# Mutating a nanobody against a Ligilactobacillus ruminis helix-turn-helix protein

The target, a helix-turn-helix domain-containing protein from Ligilactobacillus ruminis: MLNLNELKAERIRRGYSVEGLAQKMGHRKDWIYRRESGQATLGAYEFIEICQAMGCTEEETFSLFARLSHNWDKKGEDNLIHQ

The starting nanobody (VHH): EVQLVESGGGLVQAGGSLRLSCAASGSISDFLSSRWYRQAPGKQRELVASIGLLFSPKYVDSVKGRFTISRDNAENTLYLQMNSLKPEDTAVYYCWDFFWDPDAPGYWGQGTQVTVSS

Predicted structure:
């Protein structure tokens, strides 16, 4: 299960409101809220688009997904040279 | 669980070409990112090329214009086309795949040797 609080925290850190980010992406005002709260399913494509709308680089995007994932640190750290 | 198997390495003359493949099998979730790394003897592993869902391919400067990363998402196979090979491209090449799987997102291959002779 994804830790959606990490997605919310990153959005806030980057200075986006839920309604403002949803409208920037061309969606209804509740679109981000529903995905952050778990009321709507967050898929891979949707996750990447949210990150792009927040101005994340590719590395920032996949680092954020690692924070949403509860097993990433174990596998990623074993397989990565320090990033 | 996912397994990655690299192939296509070998010995080649300078100026030659090789195409590396990395096939993913097993319980595969949606693709997020794939990368090629390489490690030459006595050096740290370096990123060579990356491709991500909705991102443009990226390359280390030393391979730009010579190497092309691509991915067949239907077959979950990553490629690296290596042209105009130089002796300094000699290394073990590793693939790395990252999937939409909160429990087990990232995997490494075992590596394939590329040797470029003068």
């Amino acid at each position: 299960m994804l830790n959606l609080n990490e997605l919310k925290a990153e959005r806030i850190r980057r200075g986006y409101s839920v309604e403002g980010l949803a409208q920037k992406m061309g969606h209804r005002k509740d679109w981000i809220y529903r995905r952050e709260s778990g009321q709507a399913t967050l898929g891979a494509y949707e996750f990447i688009e949210i990150c792009q709308a927040m101005g994340c680089t590719e590395e920032e995007t996949f680092s954020l997904f690692a924070r949403l994932s509860h097993n990433w640190d174990k596998k990623g750290e074993d397989n990565l040279i320090h990033q | 669980e996912v397994q990655l198997v690299e192939s296509g390495g070998g010995l080649v003359q300078a100026g030659g070409s090789l195409r590396l493949s990395c096939a993913a099998s097993g319980s595969i979730s949606d693709f997020l990112s794939s990368r090629w790394y390489r490690q030459a003897p006595g050096k740290q592993r370096e990123l060579v090329a990356s491709i991500g869902l909705l991102f443009s391919p990226k390359y280390v400067d030393s391979v730009k214009g010579r190497f092309t990363i691509s991915r067949d998402n239907a077959e979950n196979t990553l490629y690296l086309q290596m042209n105009s090979l130089k002796p300094e491209d000699t290394a073990v090449y590793y693939c790395w795949d990252f999937f939409w799987d909160p429990d087990a997102p990232g995997y490494w291959g075992q590596g394939t040797q590329v040797t470029v002779s003068s």

The site was a largely hydrophobic helical surface formed by the target's Ala44, Tyr45, Phe47, Ile48, Phe62 and Phe65, bordered by Met1, Leu2 and the polar Gln52 and Glu58. All three CDRs reached it. Numbering is sequential along each chain, without an antibody scheme.

All structures and binding outcomes here were predicted by a computer model, not measured. Each variant was compared with its parent, the best design up to that point.

## L54G and F98V

The predicted affinity conferred by L54G and F98V exceeded the parent's. In CDR2, Gly54 gave up leucine's contacts with the target's Tyr45 and Ile48 but kept the backbone hydrogen bond to Gln52, which needs no side chain. In CDR3, Val98 still met the target's Phe62 and Phe65 while losing Trp72. Less bulk may have let the loops settle better, though either mutation could have been responsible. Both were carried forward.

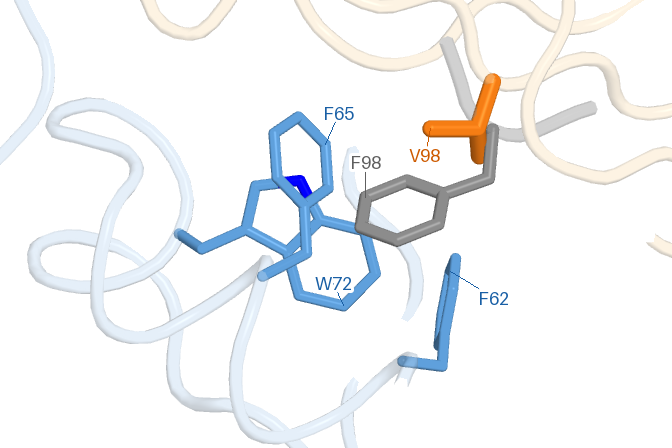
F98V beside the target's Phe62, Phe65 and Trp72, with the old side chain in gray, the new one in orange and target residues in blue. Dashes in these pictures mark polar contacts in a single prediction; the text goes by what most predictions agree on, which may be fewer bonds.

## L32P and F55H

The binder bearing L32P and F55H was predicted to stick far worse than the parent. In the parent, Leu32 of CDR1 lay against the target's Ile48 and Phe65, and Phe55 of CDR2 against Thr57, Glu58 and Thr61. The variant could not be placed reliably, so its contacts were unknown. Proline restricts the backbone and histidine is more polar than phenylalanine, so either might have disturbed the fit.

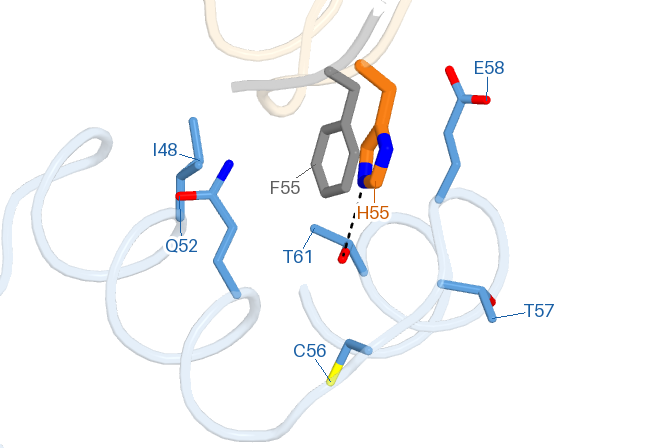
F55H with the target's Gln52, Thr57, Glu58 and Thr61.

## L53I and F99N

Together, L53I and F99N were an affinity-reducing change in the model. Ile53 in CDR2 kept the target's Tyr45 and Ile48 but lost Ala44, perhaps because isoleucine branches closer to the backbone. Position 99 in CDR3 only grazed the target's Phe65 with either residue, so any cost there may have arisen within the nanobody.

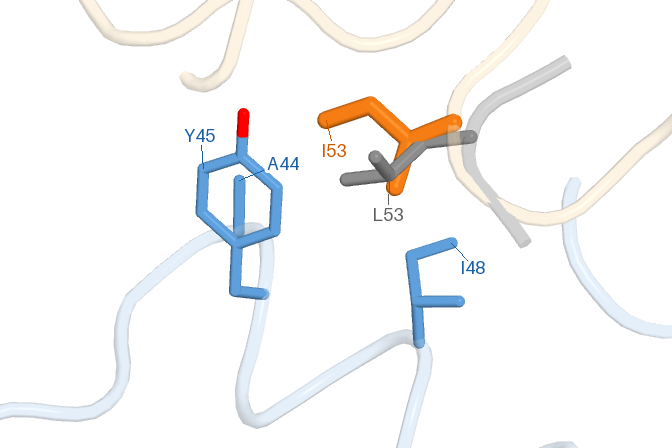
L53I with the target's Ala44, Tyr45 and Ile48.

## R35W and F55H

The computed affinity with R35W and F55H trailed the parent's by a wide margin. Trp35 in CDR1 rested on the target's Phe62, which arginine had only brushed. His55, however, held only Glu58, losing Thr57 and Thr61. With F55H now in two poor variants, losing the phenyl ring was a plausible cause, though it was never tested alone.

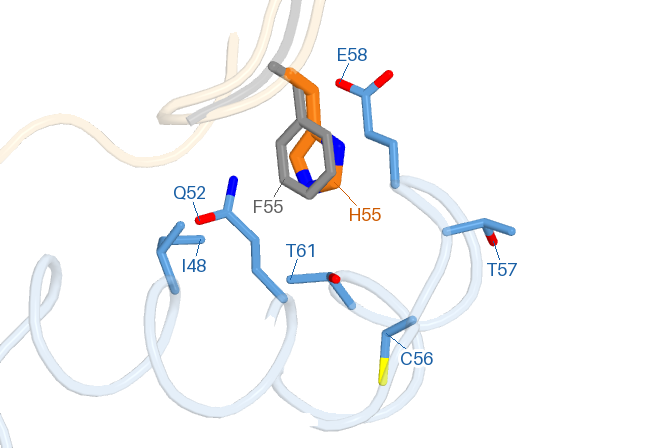
F55H near the target's Thr57, Glu58 and Thr61.

## L53R and F99Y

With L53R and F99Y, the nanobody was expected to stick less well than the parent. Arg53 kept only Ile48 of the target, losing Ala44 and Tyr45, and a charged side chain probably suited this nonpolar patch poorly. Tyr99 stayed marginal to the target's Phe65, while the binder's Pro102 lost the target's Ser69.

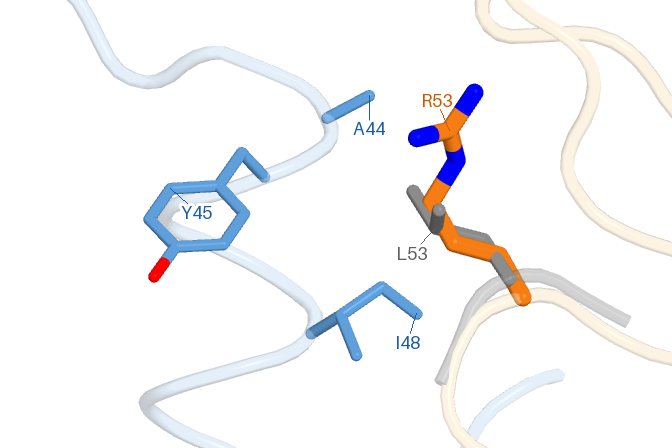
L53R with the target's Ala44, Tyr45 and Ile48.

## L32Y and D103N

The L32Y and D103N pair was modelled as affinity-reducing. Tyr32 kept the target's Phe65 and reached Phe47 and Phe62, but left Ile48. Asn103 in CDR3 preserved the backbone hydrogen bond to the target's Asn71, while the binder's Pro102 again lost Ser69. The larger ring may have fitted awkwardly, but the contacts gave no clear explanation.

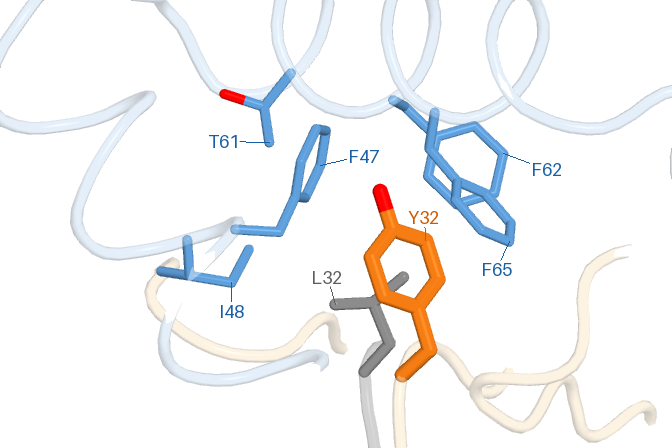
L32Y among the target's Phe47, Ile48, Phe62 and Phe65.

## S56D

The predicted affinity conferred by S56D roughly equalled the parent's. Both serine and aspartate at this CDR2 position made only glancing contact with the target's Glu58, probably too little for the added negative charge to matter. The parent kept Ser56.

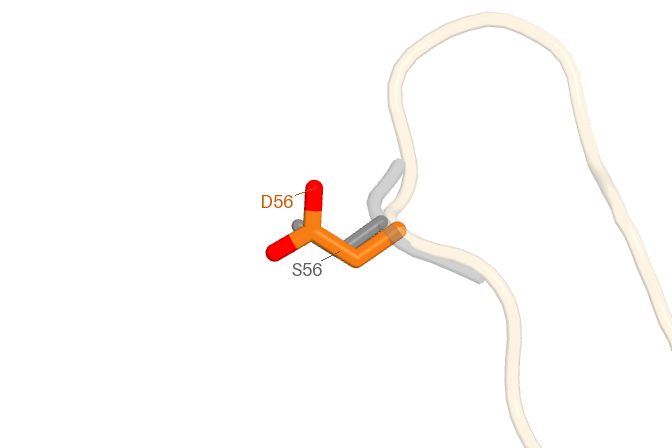
S56D, with no target residue close enough to be drawn.

## L32E and F55M

The binder carrying L32E and F55M was computed to stick much worse than the parent. No dependable binding arrangement emerged, so any explanation was tentative. Glutamate brought a charge where leucine had met the target's Ile48 and Phe65, and burying it would be costly. Methionine replaced the flat ring beside the target's Thr57, Glu58 and Thr61 with a flexible chain.

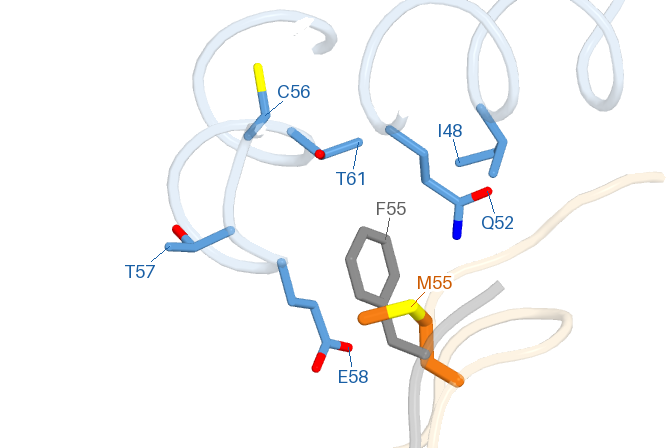
F55M, with the variant laid onto the parent's pose, near the target's Thr57, Glu58 and Thr61.

## L32V and G54H

Combining L32V with G54H was predicted to reduce affinity sharply. Here too the model was unsure where the nanobody sat. Valine might have been too short to span the target's Ile48 and Phe65. Histidine restored bulk where the binder's Gly54 backbone had bonded to the target's Gln52, and may have crowded that spot.

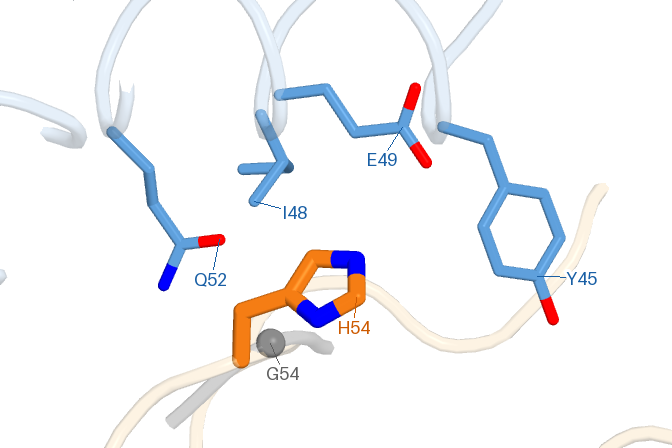
G54H with the target's Tyr45, Ile48, Glu49 and Gln52.

## S33L

The modelled affinity conferred by S33L exceeded the parent's. Position 33 in CDR1 touched the target's Phe62 both before and after, but leucine offered that ring a larger nonpolar surface than serine's small, polar side chain. Better hydrophobic packing was the likely reason, and as a single mutation S33L could take the credit. It joined L54G and F98V in the parent.

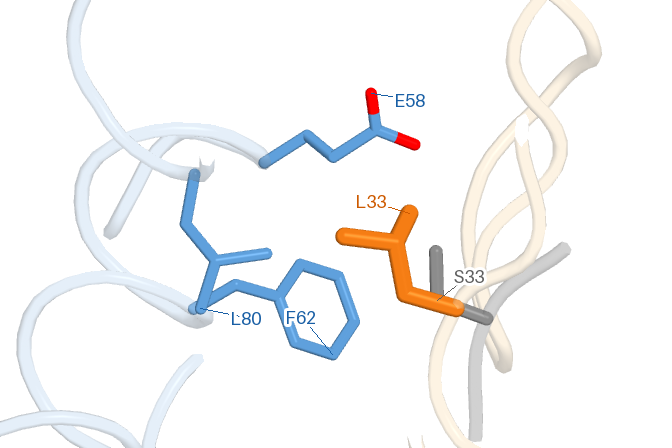
S33L with the target's Glu58, Phe62 and Leu80.

## L32P and G52Y

With L32P and G52Y, the binder was predicted to stick far worse than the parent. Leu32 had spanned the target's Ile48, Phe62 and Phe65, whereas proline reached only Phe65. Tyr52 in CDR2 pressed against the target's Glu58 and Phe62, which glycine had only skimmed, but the binder's Phe55 lost Phe62. The tyrosine may simply have displaced an existing contact.

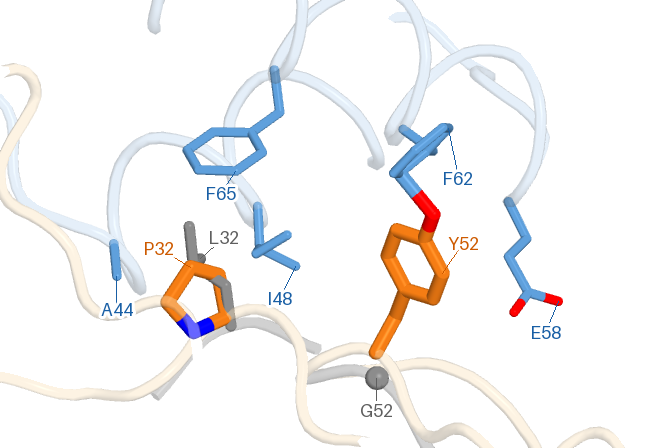
L32P and G52Y with the target's Ile48, Glu58, Phe62 and Phe65.

## V98F and P105F

V98F with P105F came out as an affinity-reducing change in the prediction. Phe98 met the target's Phe65, as valine had, and Phe105 in CDR3 met the target's Asn71, as proline had. The extra bulk found no new partners, so the contacts left the decline unexplained. Losing proline's rigidity could have contributed.

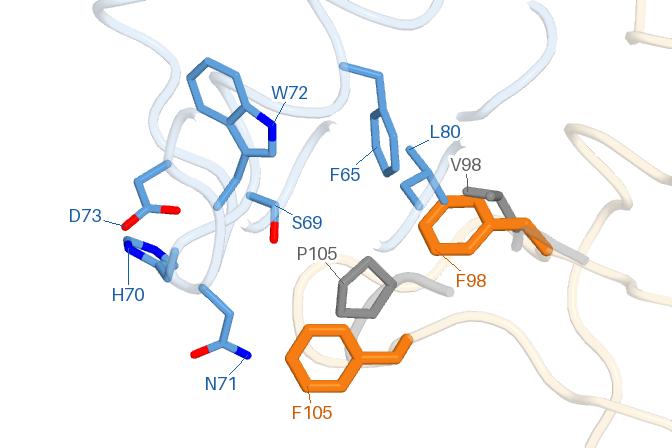
V98F and P105F with the target's Phe65, Asn71 and Trp72.

## V98L and G106S

The expected affinity with V98L and G106S surpassed the parent's. Leu98 reached both Phe62 and Phe65 of the target, whereas valine in this parent reached only Phe65. Ser106 in CDR3 had no consistent contact, where glycine had brushed the target's Trp72, and the binder's Pro105 gained Phe65. Leucine's reach was a plausible explanation, but an effect of serine on loop shape could not be excluded. Both were carried forward.

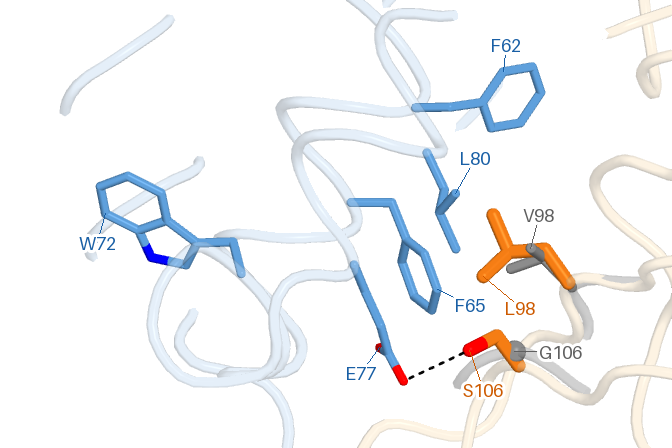
V98L and G106S with the target's Phe62, Phe65 and Trp72.

## L53M and F55L

The nanobody bearing L53M and F55L was modelled as sticking much worse than the parent. Met53 added the target's Ala44 to Tyr45 and Ile48. The binder's Leu32 also gained Ala44, and its Pro102 gained a backbone hydrogen bond to Ser69.

However, Leu55 lost the target's Thr57 and Thr61, keeping Glu58 and Phe62. The salt bridge from the binder's Lys58 to the target's Glu58 disappeared, as did the binder's Pro105 contact with Asn71. This suggested that hydrophobicity alone could not replace the ring at 55.

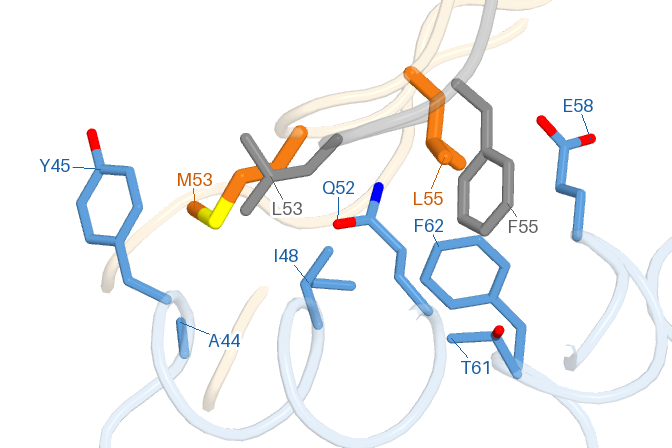
L53M and F55L with the target's Ala44, Tyr45, Ile48, Glu58, Thr61 and Phe62.

## L32V and L98F

L32V plus L98F was a strongly affinity-reducing change in the model. Val32 kept only the target's Phe62, losing Ile48 and Phe65, while Phe98 kept Phe65 but traded Phe62 for Trp72. The binder's Asp30 lost Ala44, and its Asp103 gained a backbone hydrogen bond to Asn71. Thinner coverage of the target's hydrophobic center probably outweighed the gains at its edge.

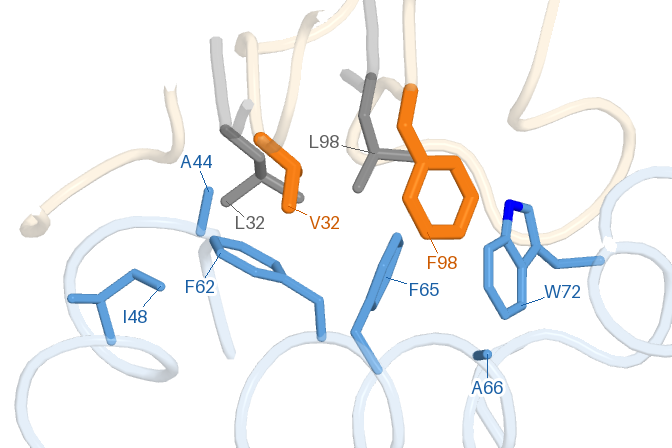
L32V and L98F with the target's Ile48, Phe62, Phe65 and Trp72.

## W100D

The predicted affinity conferred by W100D fell far below the parent's. Trp100 in CDR3 had nestled among the target's Leu2, Leu42, Gly43, Ala44, Phe47 and Phe65, with a hydrogen bond to the Leu42 backbone. Aspartate reached only Ala44, hydrogen bonding to its backbone.

The binder's Leu32 gained Ala44, but its Lys58, Pro102 and Pro105 lost packing against the target's Glu58, Ser69 and Phe65, respectively. This single mutation tied the loss to position 100, where a small, charged residue presumably left a hydrophobic pocket unfilled.

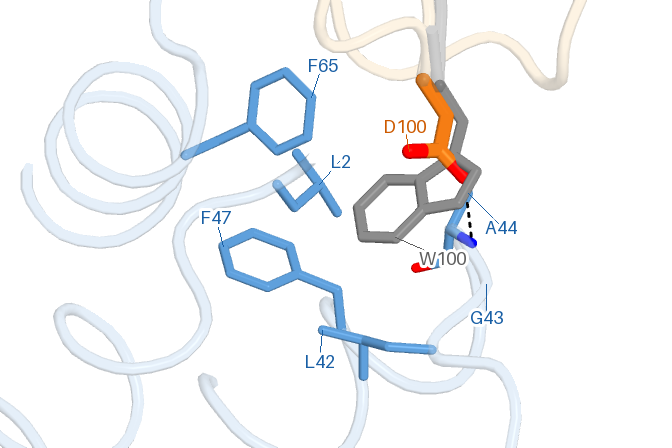
W100D with the target's Leu2, Leu42, Gly43, Ala44, Phe47 and Phe65.

## D30W and W100T

The binder with D30W and W100T was expected to stick far worse than the parent. Trp30 in CDR1 kept the target's Ala44 and added Phe65, but Thr100 made no lasting contact. The nanobody changed position, losing the hydrogen bond from its Gly54 to Gln52, its Lys58 packing with Glu58 and its Pro102 contact with Met1. A tryptophan elsewhere apparently could not make up for the one at 100.

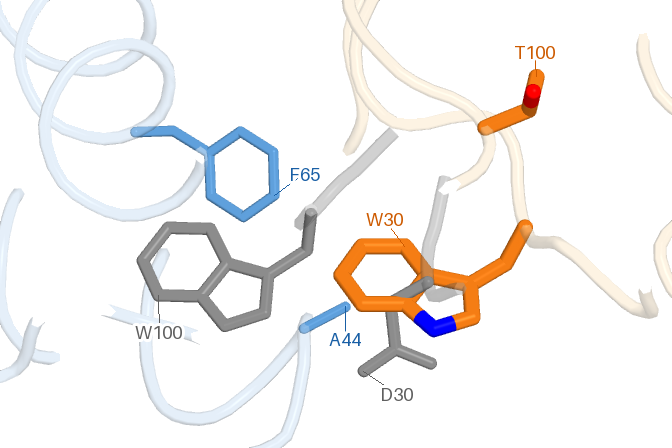
D30W and W100T, with the old binder laid onto the new pose, near the target's Ala44 and Phe65.

## F55L and P102N

F55L together with P102N was computed to lower affinity substantially. Leu55 kept the target's Phe62 and picked up Gln52, but left Thr57, Glu58 and Thr61. Asn102 in CDR3 kept the target's Met1 while losing Leu2 and Ser69.

The binder sat differently, its Asp103 gaining a backbone hydrogen bond to Asn71 while its Asp30 lost Ala44 and its Pro105 lost Phe65. As in the other F55L variant, the salt bridge to the target's Glu58 vanished, hinting that Phe55 helped position CDR2.

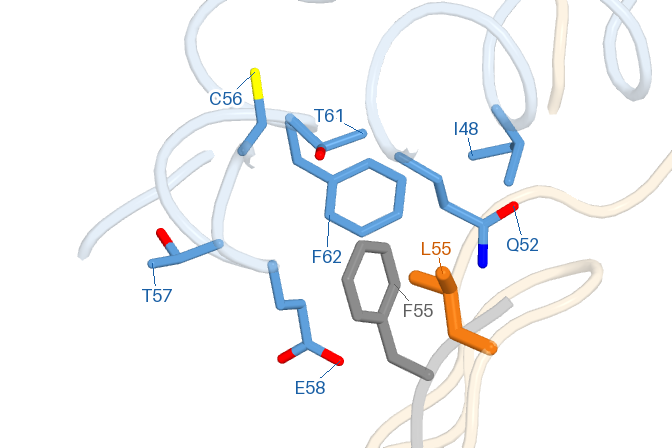
F55L with the target's Gln52, Thr57, Glu58, Thr61 and Phe62.

## The final design and what the target wants

The best design carried S33L, L54G, F98L and G106S: EVQLVESGGGLVQAGGSLRLSCAASGSISDFLLSRWYRQAPGKQRELVASIGLGFSPKYVDSVKGRFTISRDNAENTLYLQMNSLKPEDTAVYYCWDLFWDPDAPSYWGQGTQVTVSS

It was predicted to bind far better than the starting nanobody, with moderate confidence in the modelled interface.

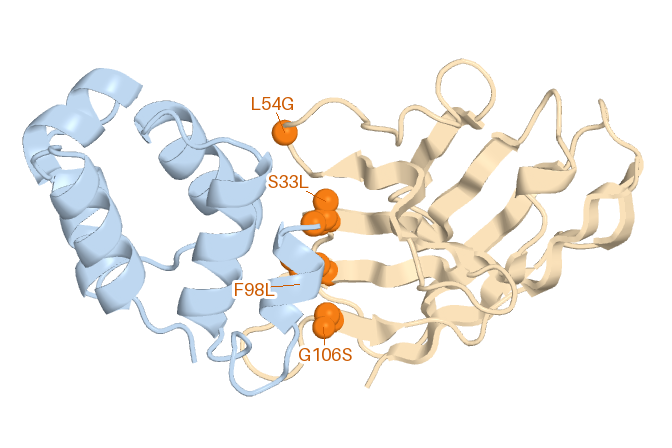
The whole final complex, with the target in pale blue, the binder in pale orange and side chains that differ from the start as orange spheres.

The predictions favored close hydrophobic coverage of the target's Ile48, Phe62 and Phe65. Single mutations gave the clearest evidence: the binder's position 100 favored tryptophan in the pocket by Leu42 and Phe47, and position 33 favored leucine against Phe62. Paired mutations supported, less directly, leucine at binder positions 32, 53 and 98 and a phenyl ring at 55.

Around that core, the favored design had a small residue at 54 with its backbone bonded to the target's Gln52, Lys58 paired with the target's Glu58, and prolines at 102 and 105. Binder position 56 tolerated a charge.

The predictions argued against shrinking Trp100, replacing Leu32 or Phe55, and putting charges against the hydrophobic surface. They also gave no support to adding aromatic bulk at the expense of existing contacts.